Engineer: The target is the flagellar protein FliT from Marinagarivorans: MPLVCSSLVDVIRTRKAMQTAFEVGDWDGVKACDERLGRMLDAAFSDDNRDNTALVAELEKVLAMYARVVTYLPEATAQRWLCATQTP

The starting nanobody, numbered sequentially along its chain, is: QVQLQESGGGLVQAGGSLRLSCAASGRTDDHPPMGWFRQAPGKEREFVATVLWFSPKTVYADFVKGRFTLSRDNAKNMVYLQMNSLKPEDTAVYYCGATKYDDDDDPGKPTRYWGQGTQVTVSS

This is the structural model for those sequences.
Amino acid sequence: MPLVCSSLVDVIRTRKAMQTAFEVGDWDGVKACDERLGRMLDAAFSDDNRDNTALVAELEKVLAMYARVVTYLPEATAQRWLCATQTP
Amino acid sequence: QVQLQESGGGLVQAGGSLRLSCAASGRTDDHPPMGWFRQAPGKEREFVATVLWFSPKTVYADFVKGRFTLSRDNAKNMVYLQMNSLKPEDTAVYYCGATKYDDDDDPGKPTRYWGQGTQVTVSS
């Protein structure tokens, strides 16, 4: 039975969800996707069956999405998120 | 439009530590995603560590977990990689990379900037 890299699929789906939230200005949605994407990337890089070339290519797309988000994210929102990292 | 300068590489015995630094200059006031990759002779470039969103959100390759720590100083446009418990298989040229959104019509086509690389050699 072929193993589909579900961990890579989860990364792709989460990146696309972040893009959708970004396009409509749903910053809370972007933040939720950011937290989920971190976990999905950790899982993908730990997957023994990973396609490393495909995973690195997807990471490049993820980094592009983050570069876009940080360009347009309001400063007040970014500062609020930084303060939230201190909340248990 | 972004220039990256790595430093801190060198020769170290197995079990030792090194701290890599990457200084970013140019258009960096939007805090572009930055991270580290490495390439050993005859091998593909491989991901080491990146910050996805400011310093609290970092992602590490599995082989690095627990040994390396990535940090970022946005005020100084610096990214650091603290490498502990180094092994001979960590020997590689380490590259700092930055990804910026460019202004063309294709937001899926990022501009990627690389430093020149810094050699890390771990002797047994």

Analyst: Every structure and binding outcome here is a computed prediction, not a measurement.

Engineer: Is p.Pro110Val in CDR3 predicted to make the binder stick better?

Analyst: Yes, it is predicted to improve binding. Proline and valine both rest against the target's Ala64, so the partner is unchanged. Valine may fit that small nonpolar spot better, or free the backbone from proline's ring. This variant becomes the reference, the design on which the next mutation is made.

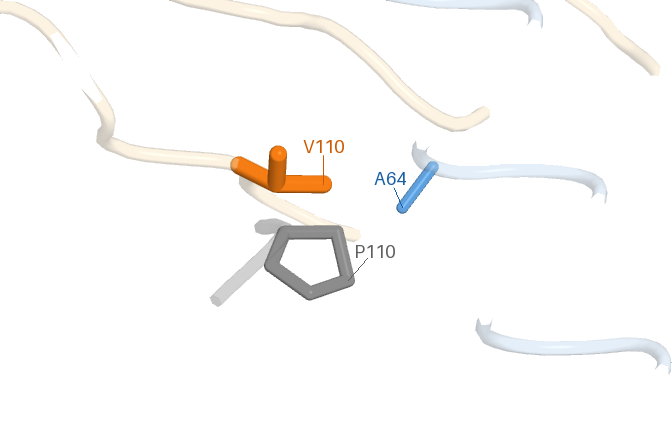
The p.Pro110Val site beside target Ala64, with the old side chain gray, the new one orange and the target blue. Each close-up shows one of several predicted models, with close polar atoms joined by dashes; the discussion ignores those that don't recur across predictions.

Engineer: Give the expected outcome of p.Thr99Pro, also in CDR3.

Analyst: Binding is likely impaired relative to the reference. Either residue touches target Leu63, but the binder's Tyr101 loses target Thr71 and Tyr72. Proline may distort the loop, outweighing new polar contacts from CDR2 to target Asp34 and Asp42. Threonine stays.

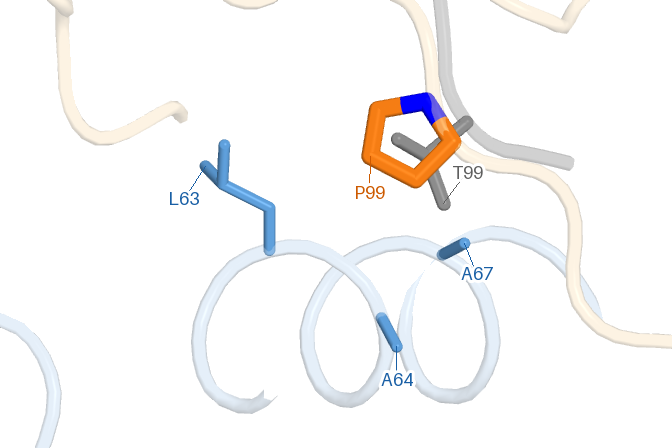
The p.Thr99Pro site with target Leu63, Ala64 and Ala67.

Engineer: What is the expected effect of p.Trp53Pro in CDR2?

Analyst: It is expected to enhance binding. Tryptophan lies against target Val70 and Leu73, whereas proline meets Tyr66 and Val70. The binder's Ser55 also gains a hydrogen bond to target Asp34, and its Lys57 a salt bridge to target Asp42. The compact, rigid ring may shape the loop so that its neighbors engage. The mutation is kept.

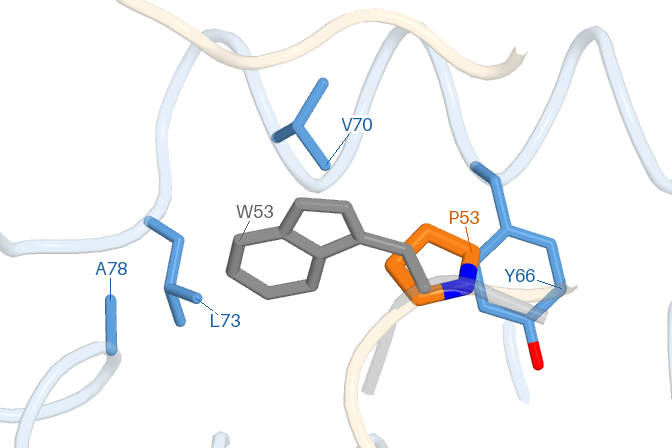
The p.Trp53Pro site with target Tyr66, Val70, Leu73 and Ala78.

Engineer: Would p.Val110Asp raise or lower predicted binding?

Analyst: Lower it, most likely. Aspartate still touches target Ala64 and adds a salt bridge to Arg68. Stripping water from a charged group at a nonpolar spot probably costs more than the bridge returns, so valine remains.

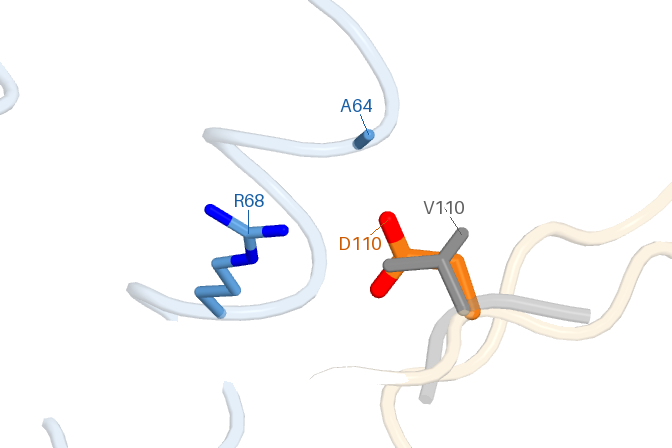
The p.Val110Asp site with target Ala64 and Arg68.

Engineer: Is p.Arg112Phe in CDR3 expected to strengthen binding?

Analyst: No, predicted binding gets worse. Arginine's salt bridge with target Glu60 gives way to an aromatic ring against that carboxylate, probably a poor match. The binder's Phe54 and Ser55 also lose contacts with target Asp34. The reference keeps arginine.

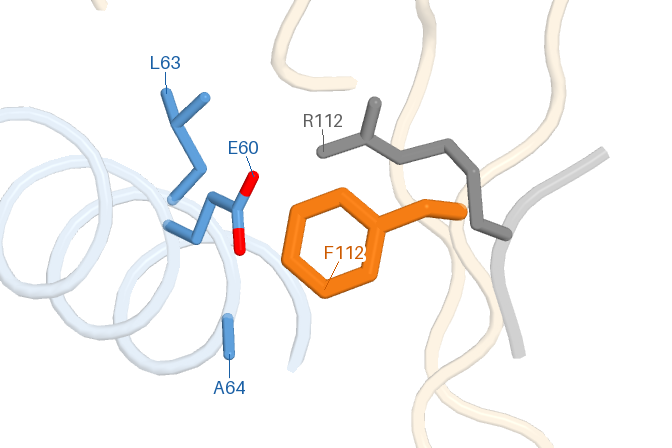
The p.Arg112Phe site with target Glu60, Leu63 and Ala64.

Engineer: How do p.Leu52Tyr and p.Pro56Leu, together in CDR2, compare with the reference?

Analyst: Binding is predicted to be much impaired. Binder Leu52 touches target Tyr66, and tyrosine extends to Leu41 and Val62 as well. At binder position 56, leucine presses on target Thr85, which proline only grazes. Yet the hydrogen bond from binder Ser55 to target Asp34 disappears. Added bulk or the loss of proline's rigidity may displace the loop, though neither mutation can be blamed alone. Both are dropped.

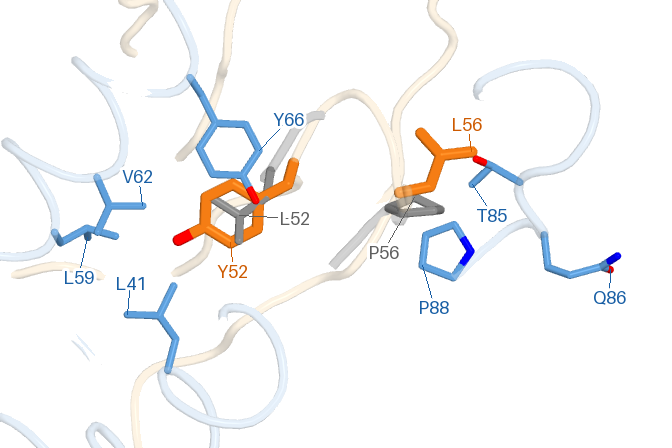
The p.Leu52Tyr and p.Pro56Leu sites with target Leu41, Val62, Tyr66 and Thr85.

Engineer: What effect should p.Asp103Pro in CDR3 have?

Analyst: Essentially none is expected. Aspartate touches and hydrogen bonds to target Tyr72, while proline leans on Thr71 instead. The exchange may be even, or both contacts may matter little. The reference is unchanged.

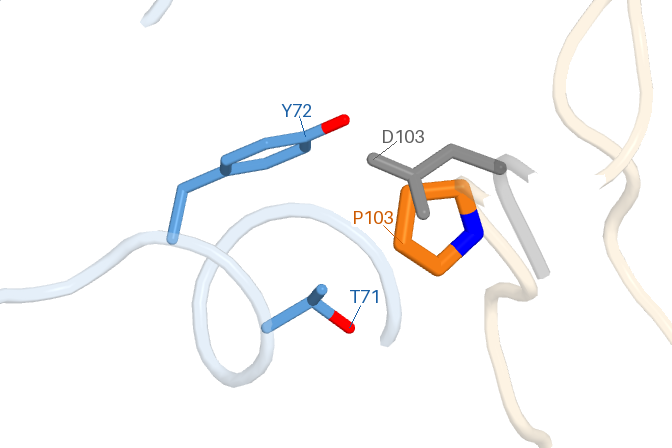
The p.Asp103Pro site with target Thr71 and Tyr72.

Engineer: Would p.Phe54Leu with p.Lys57His, both in CDR2, raise or lower predicted binding?

Analyst: Raise it, most likely. Leucine retains phenylalanine's contacts with target Asp34, Tyr66, Val69 and Trp81, gives up Val70 and Leu73, and adds a backbone hydrogen bond to Lys31. Histidine replaces lysine's salt bridge to target Asp42 with a hydrogen bond, and stays against Gly38 while bonding to its backbone. Leucine may settle more easily into this largely hydrophobic patch, and histidine may anchor the polar edge, but their shares cannot be separated. Both carry forward.

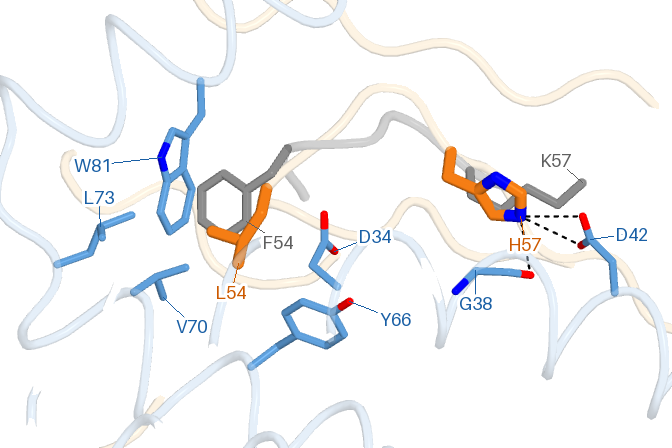
The p.Phe54Leu and p.Lys57His sites with target Asp34, Gly38, Asp42, Tyr66 and Trp81.

Engineer: Is p.Arg112Asn expected to make the binder hold more tightly?

Analyst: No, predicted binding stays roughly where it is. The salt bridge to target Glu60 goes, and asparagine finds no lasting partner. The bridge thus seems dispensable, suggesting that phenylalanine's penalty comes from the ring or the shifts accompanying it. Arginine stays.

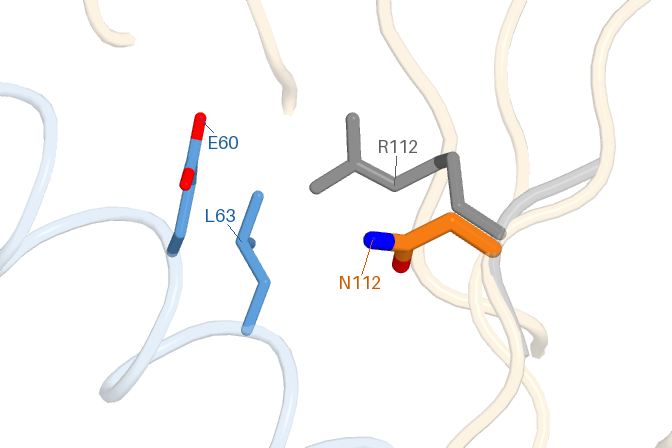
The p.Arg112Asn site with target Glu60 and Leu63.

Engineer: Give the expected outcome of p.Pro53Lys.

Analyst: Predicted binding is far weaker than the reference's. Proline sits against target Tyr66 and Val70, while lysine merely brushes Tyr66. A flexible, charged chain probably sacrifices both nonpolar packing and loop shape. Proline is retained.

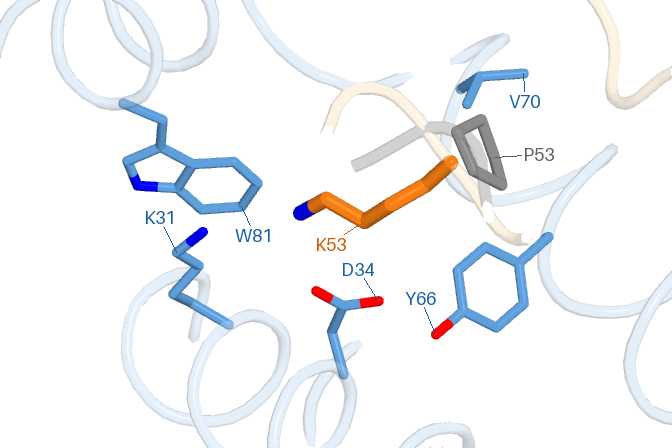
The p.Pro53Lys site with target Lys31, Asp34, Tyr66, Val70 and Trp81.

Engineer: What is the expected effect of p.Thr99Ala?

Analyst: It is expected to leave binding about the same. In this reference threonine contacts target Ala67, which alanine hardly reaches. Meanwhile binder Leu54 picks up target Val70 and Leu73, and binder Val110 picks up target Ala67. Either these compensate or threonine contributes little. Alanine is not adopted.

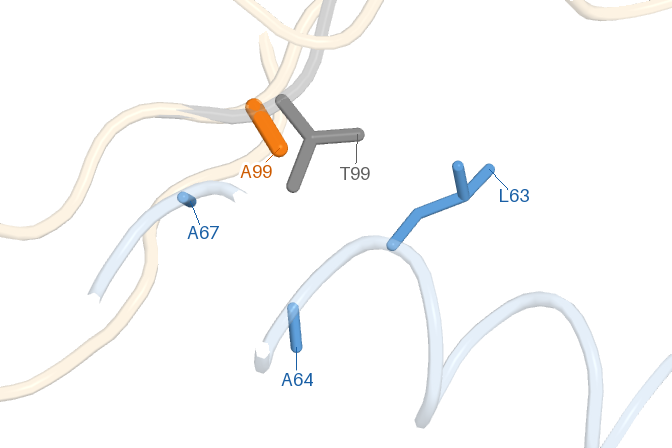
The p.Thr99Ala site with target Leu63, Ala64 and Ala67.

Engineer: Would p.Asp30Pro plus p.His31Asn in CDR1 raise or lower modeled binding?

Analyst: Neither; binding is likely unchanged. Aspartate skims target Val70 and Thr71, while proline, histidine and asparagine each only skim Val70. Binder Asp29 gains a hydrogen bond to target Thr71 without evident benefit. The mutated positions seem peripheral in this reference, which stands.

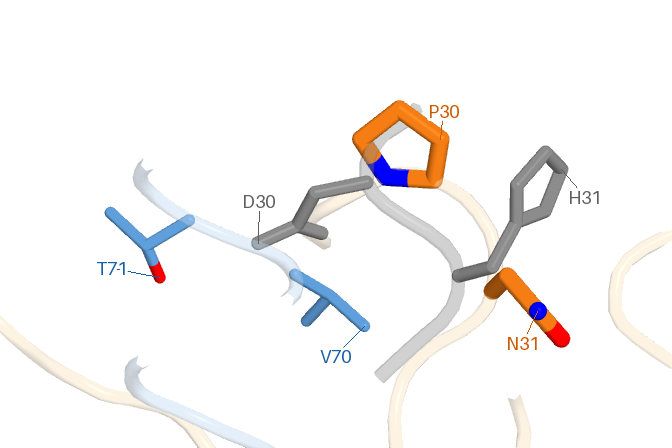
The p.Asp30Pro and p.His31Asn sites with target Val70 and Thr71.

Engineer: Is p.Asp30Ser in CDR1 with p.Tyr101Phe in CDR3 expected to improve binding?

Analyst: No, it is predicted to stay about level. Serine remains marginal, just reaching target Glu75. Phenylalanine covers the same target residues as tyrosine, Ala67, Arg68, Thr71 and Tyr72, and binder Leu54 gains target Val70 and Leu73. The ring at 101 appears to matter more than its hydroxyl, though the paired mutation leaves that uncertain. Neither is kept.

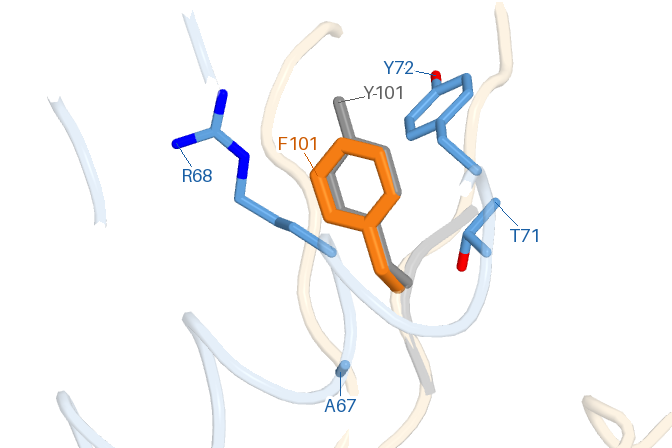
The p.Tyr101Phe site with target Ala67, Arg68, Thr71 and Tyr72.

Engineer: How does p.Thr99Leu compare with the reference?

Analyst: Binding is predicted to improve. The side chain's contact moves from target Ala67 to Leu63, which binder Thr50 now also meets. Binder His31 gains target Glu75, and binder Leu54 gains target Val70. A longer hydrophobic chain plausibly fills space that threonine, alanine and proline cannot. This variant becomes the reference.

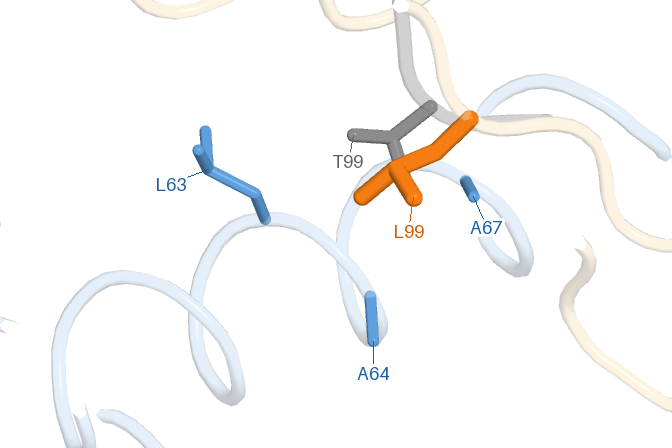
The p.Thr99Leu site with target Leu63, Ala64 and Ala67.

Engineer: What should p.Val110Gly do to binding?

Analyst: It is expected to diminish it. Glycine loses valine's hold on target Ala64. Although binder Leu99 now reaches that residue, binder His31 and Phe47 lose target Glu75 and Val56, respectively. Alongside proline and aspartate, this suggests that position 110 favors a branched, uncharged side chain. Valine stays.

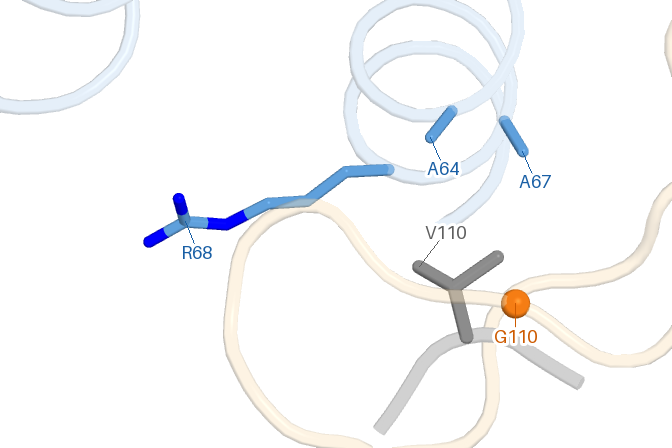
The p.Val110Gly site with target Ala64, Ala67 and Arg68.

Engineer: Would p.Leu54Gly with p.Leu99Gly raise or lower predicted binding?

Analyst: Lower it sharply, most likely. Binder Leu54 lies against target Tyr66, Val70, Leu73 and Trp81, and binder Leu99 against target Leu63. The double variant cannot be placed reliably on the target, so its contacts are unknown. Removing two hydrophobic anchors and loosening both loops could explain this, with neither mutation singled out. Both leucines remain.

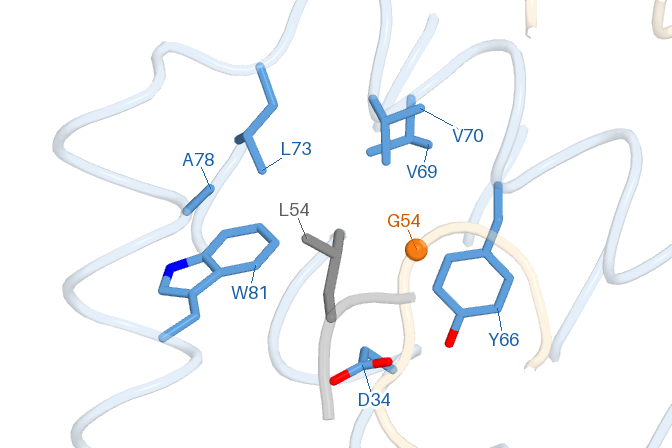
The p.Leu54Gly site, overlaid on the reference pose, with target Tyr66, Val70, Leu73 and Trp81.

Engineer: Are p.Leu54Lys and p.Pro56Tyr together expected to make the binder stick better?

Analyst: No, predicted binding is far worse. Lysine keeps target Tyr66 and Leu73, bonds to the latter's backbone and touches Asp34, but loses Val70 and Trp81. Tyrosine trades proline's contact with target Thr85 for a hydrogen bond to Glu75, and binder Pro33 loses target Leu63. A charge in the hydrophobic patch, a reshaped loop or both may be responsible. The pair is discarded.

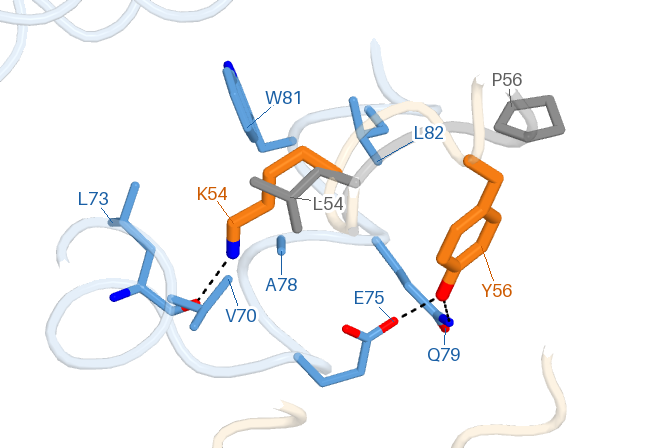
The p.Leu54Lys and p.Pro56Tyr sites with target Val70, Leu73, Glu75 and Trp81.

Engineer: Give the expected outcome of p.His31Asn alone.

Analyst: Binding is likely impaired. Histidine now rests on target Val70 and Glu75 and hydrogen bonds to the latter, whereas the shorter asparagine only grazes Val70. Binder Leu54 also slips from target Val70 and Leu73 toward Asp34, and binder Pro56 leaves target Thr85. The same mutation is tolerated alongside p.Asp30Pro, perhaps because histidine is scarcely engaged in that earlier reference. Histidine stays.

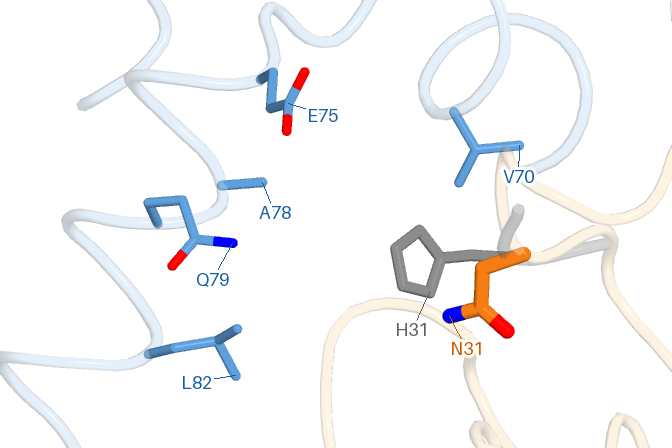
The p.His31Asn site with target Val70, Glu75, Ala78, Gln79 and Leu82.

Engineer: Which design is best overall?

Analyst: The one carrying p.Trp53Pro, p.Phe54Leu, p.Lys57His, p.Thr99Leu and p.Pro110Val. It has a confidently modeled interface and is predicted to bind far better than the start: QVQLQESGGGLVQAGGSLRLSCAASGRTDDHPPMGWFRQAPGKEREFVATVLPLSPHTVYADFVKGRFTLSRDNAKNMVYLQMNSLKPEDTAVYYCGALKYDDDDDPGKVTRYWGQGTQVTVSS

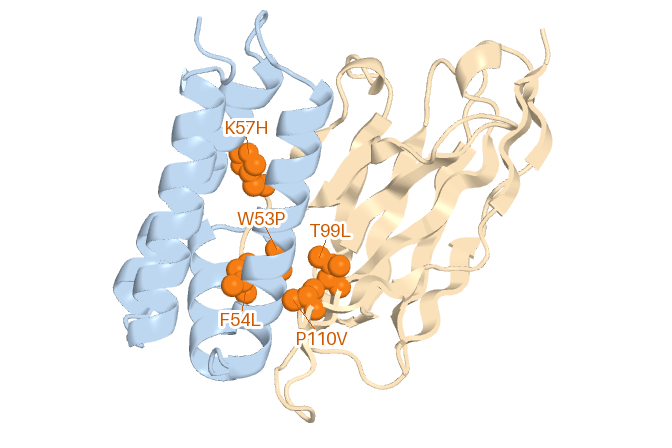
The whole final complex, with the target pale blue, the binder pale orange and side chains that differ from the start as orange spheres.

Engineer: What does this target want from a binder?

Analyst: The predictions favor modestly sized nonpolar side chains along its helices. In CDR2, that means Pro53 against target Tyr66 and Val70, and Leu54 in the patch extending to target Leu73 and Trp81. In CDR3, it means Leu99 on target Leu63, Val110 on target Ala64, and an aromatic ring at 101 across target Ala67, Arg68, Thr71 and Tyr72. Around this core, binder His31 and His57 offer hydrogen bonds to target Glu75 and Asp42, respectively. Binder positions 30 and 103 appear tolerant, and 112 accepts arginine or asparagine.

The predictions disfavor lysine at 53, aspartate or glycine at 110, proline at 99 and phenylalanine at 112. Paired mutations also warn against stripping both anchoring leucines, or replacing Pro56 while enlarging 52 or charging 54. An added salt bridge or hydrogen bond is not expected to make up for a poorer nonpolar fit.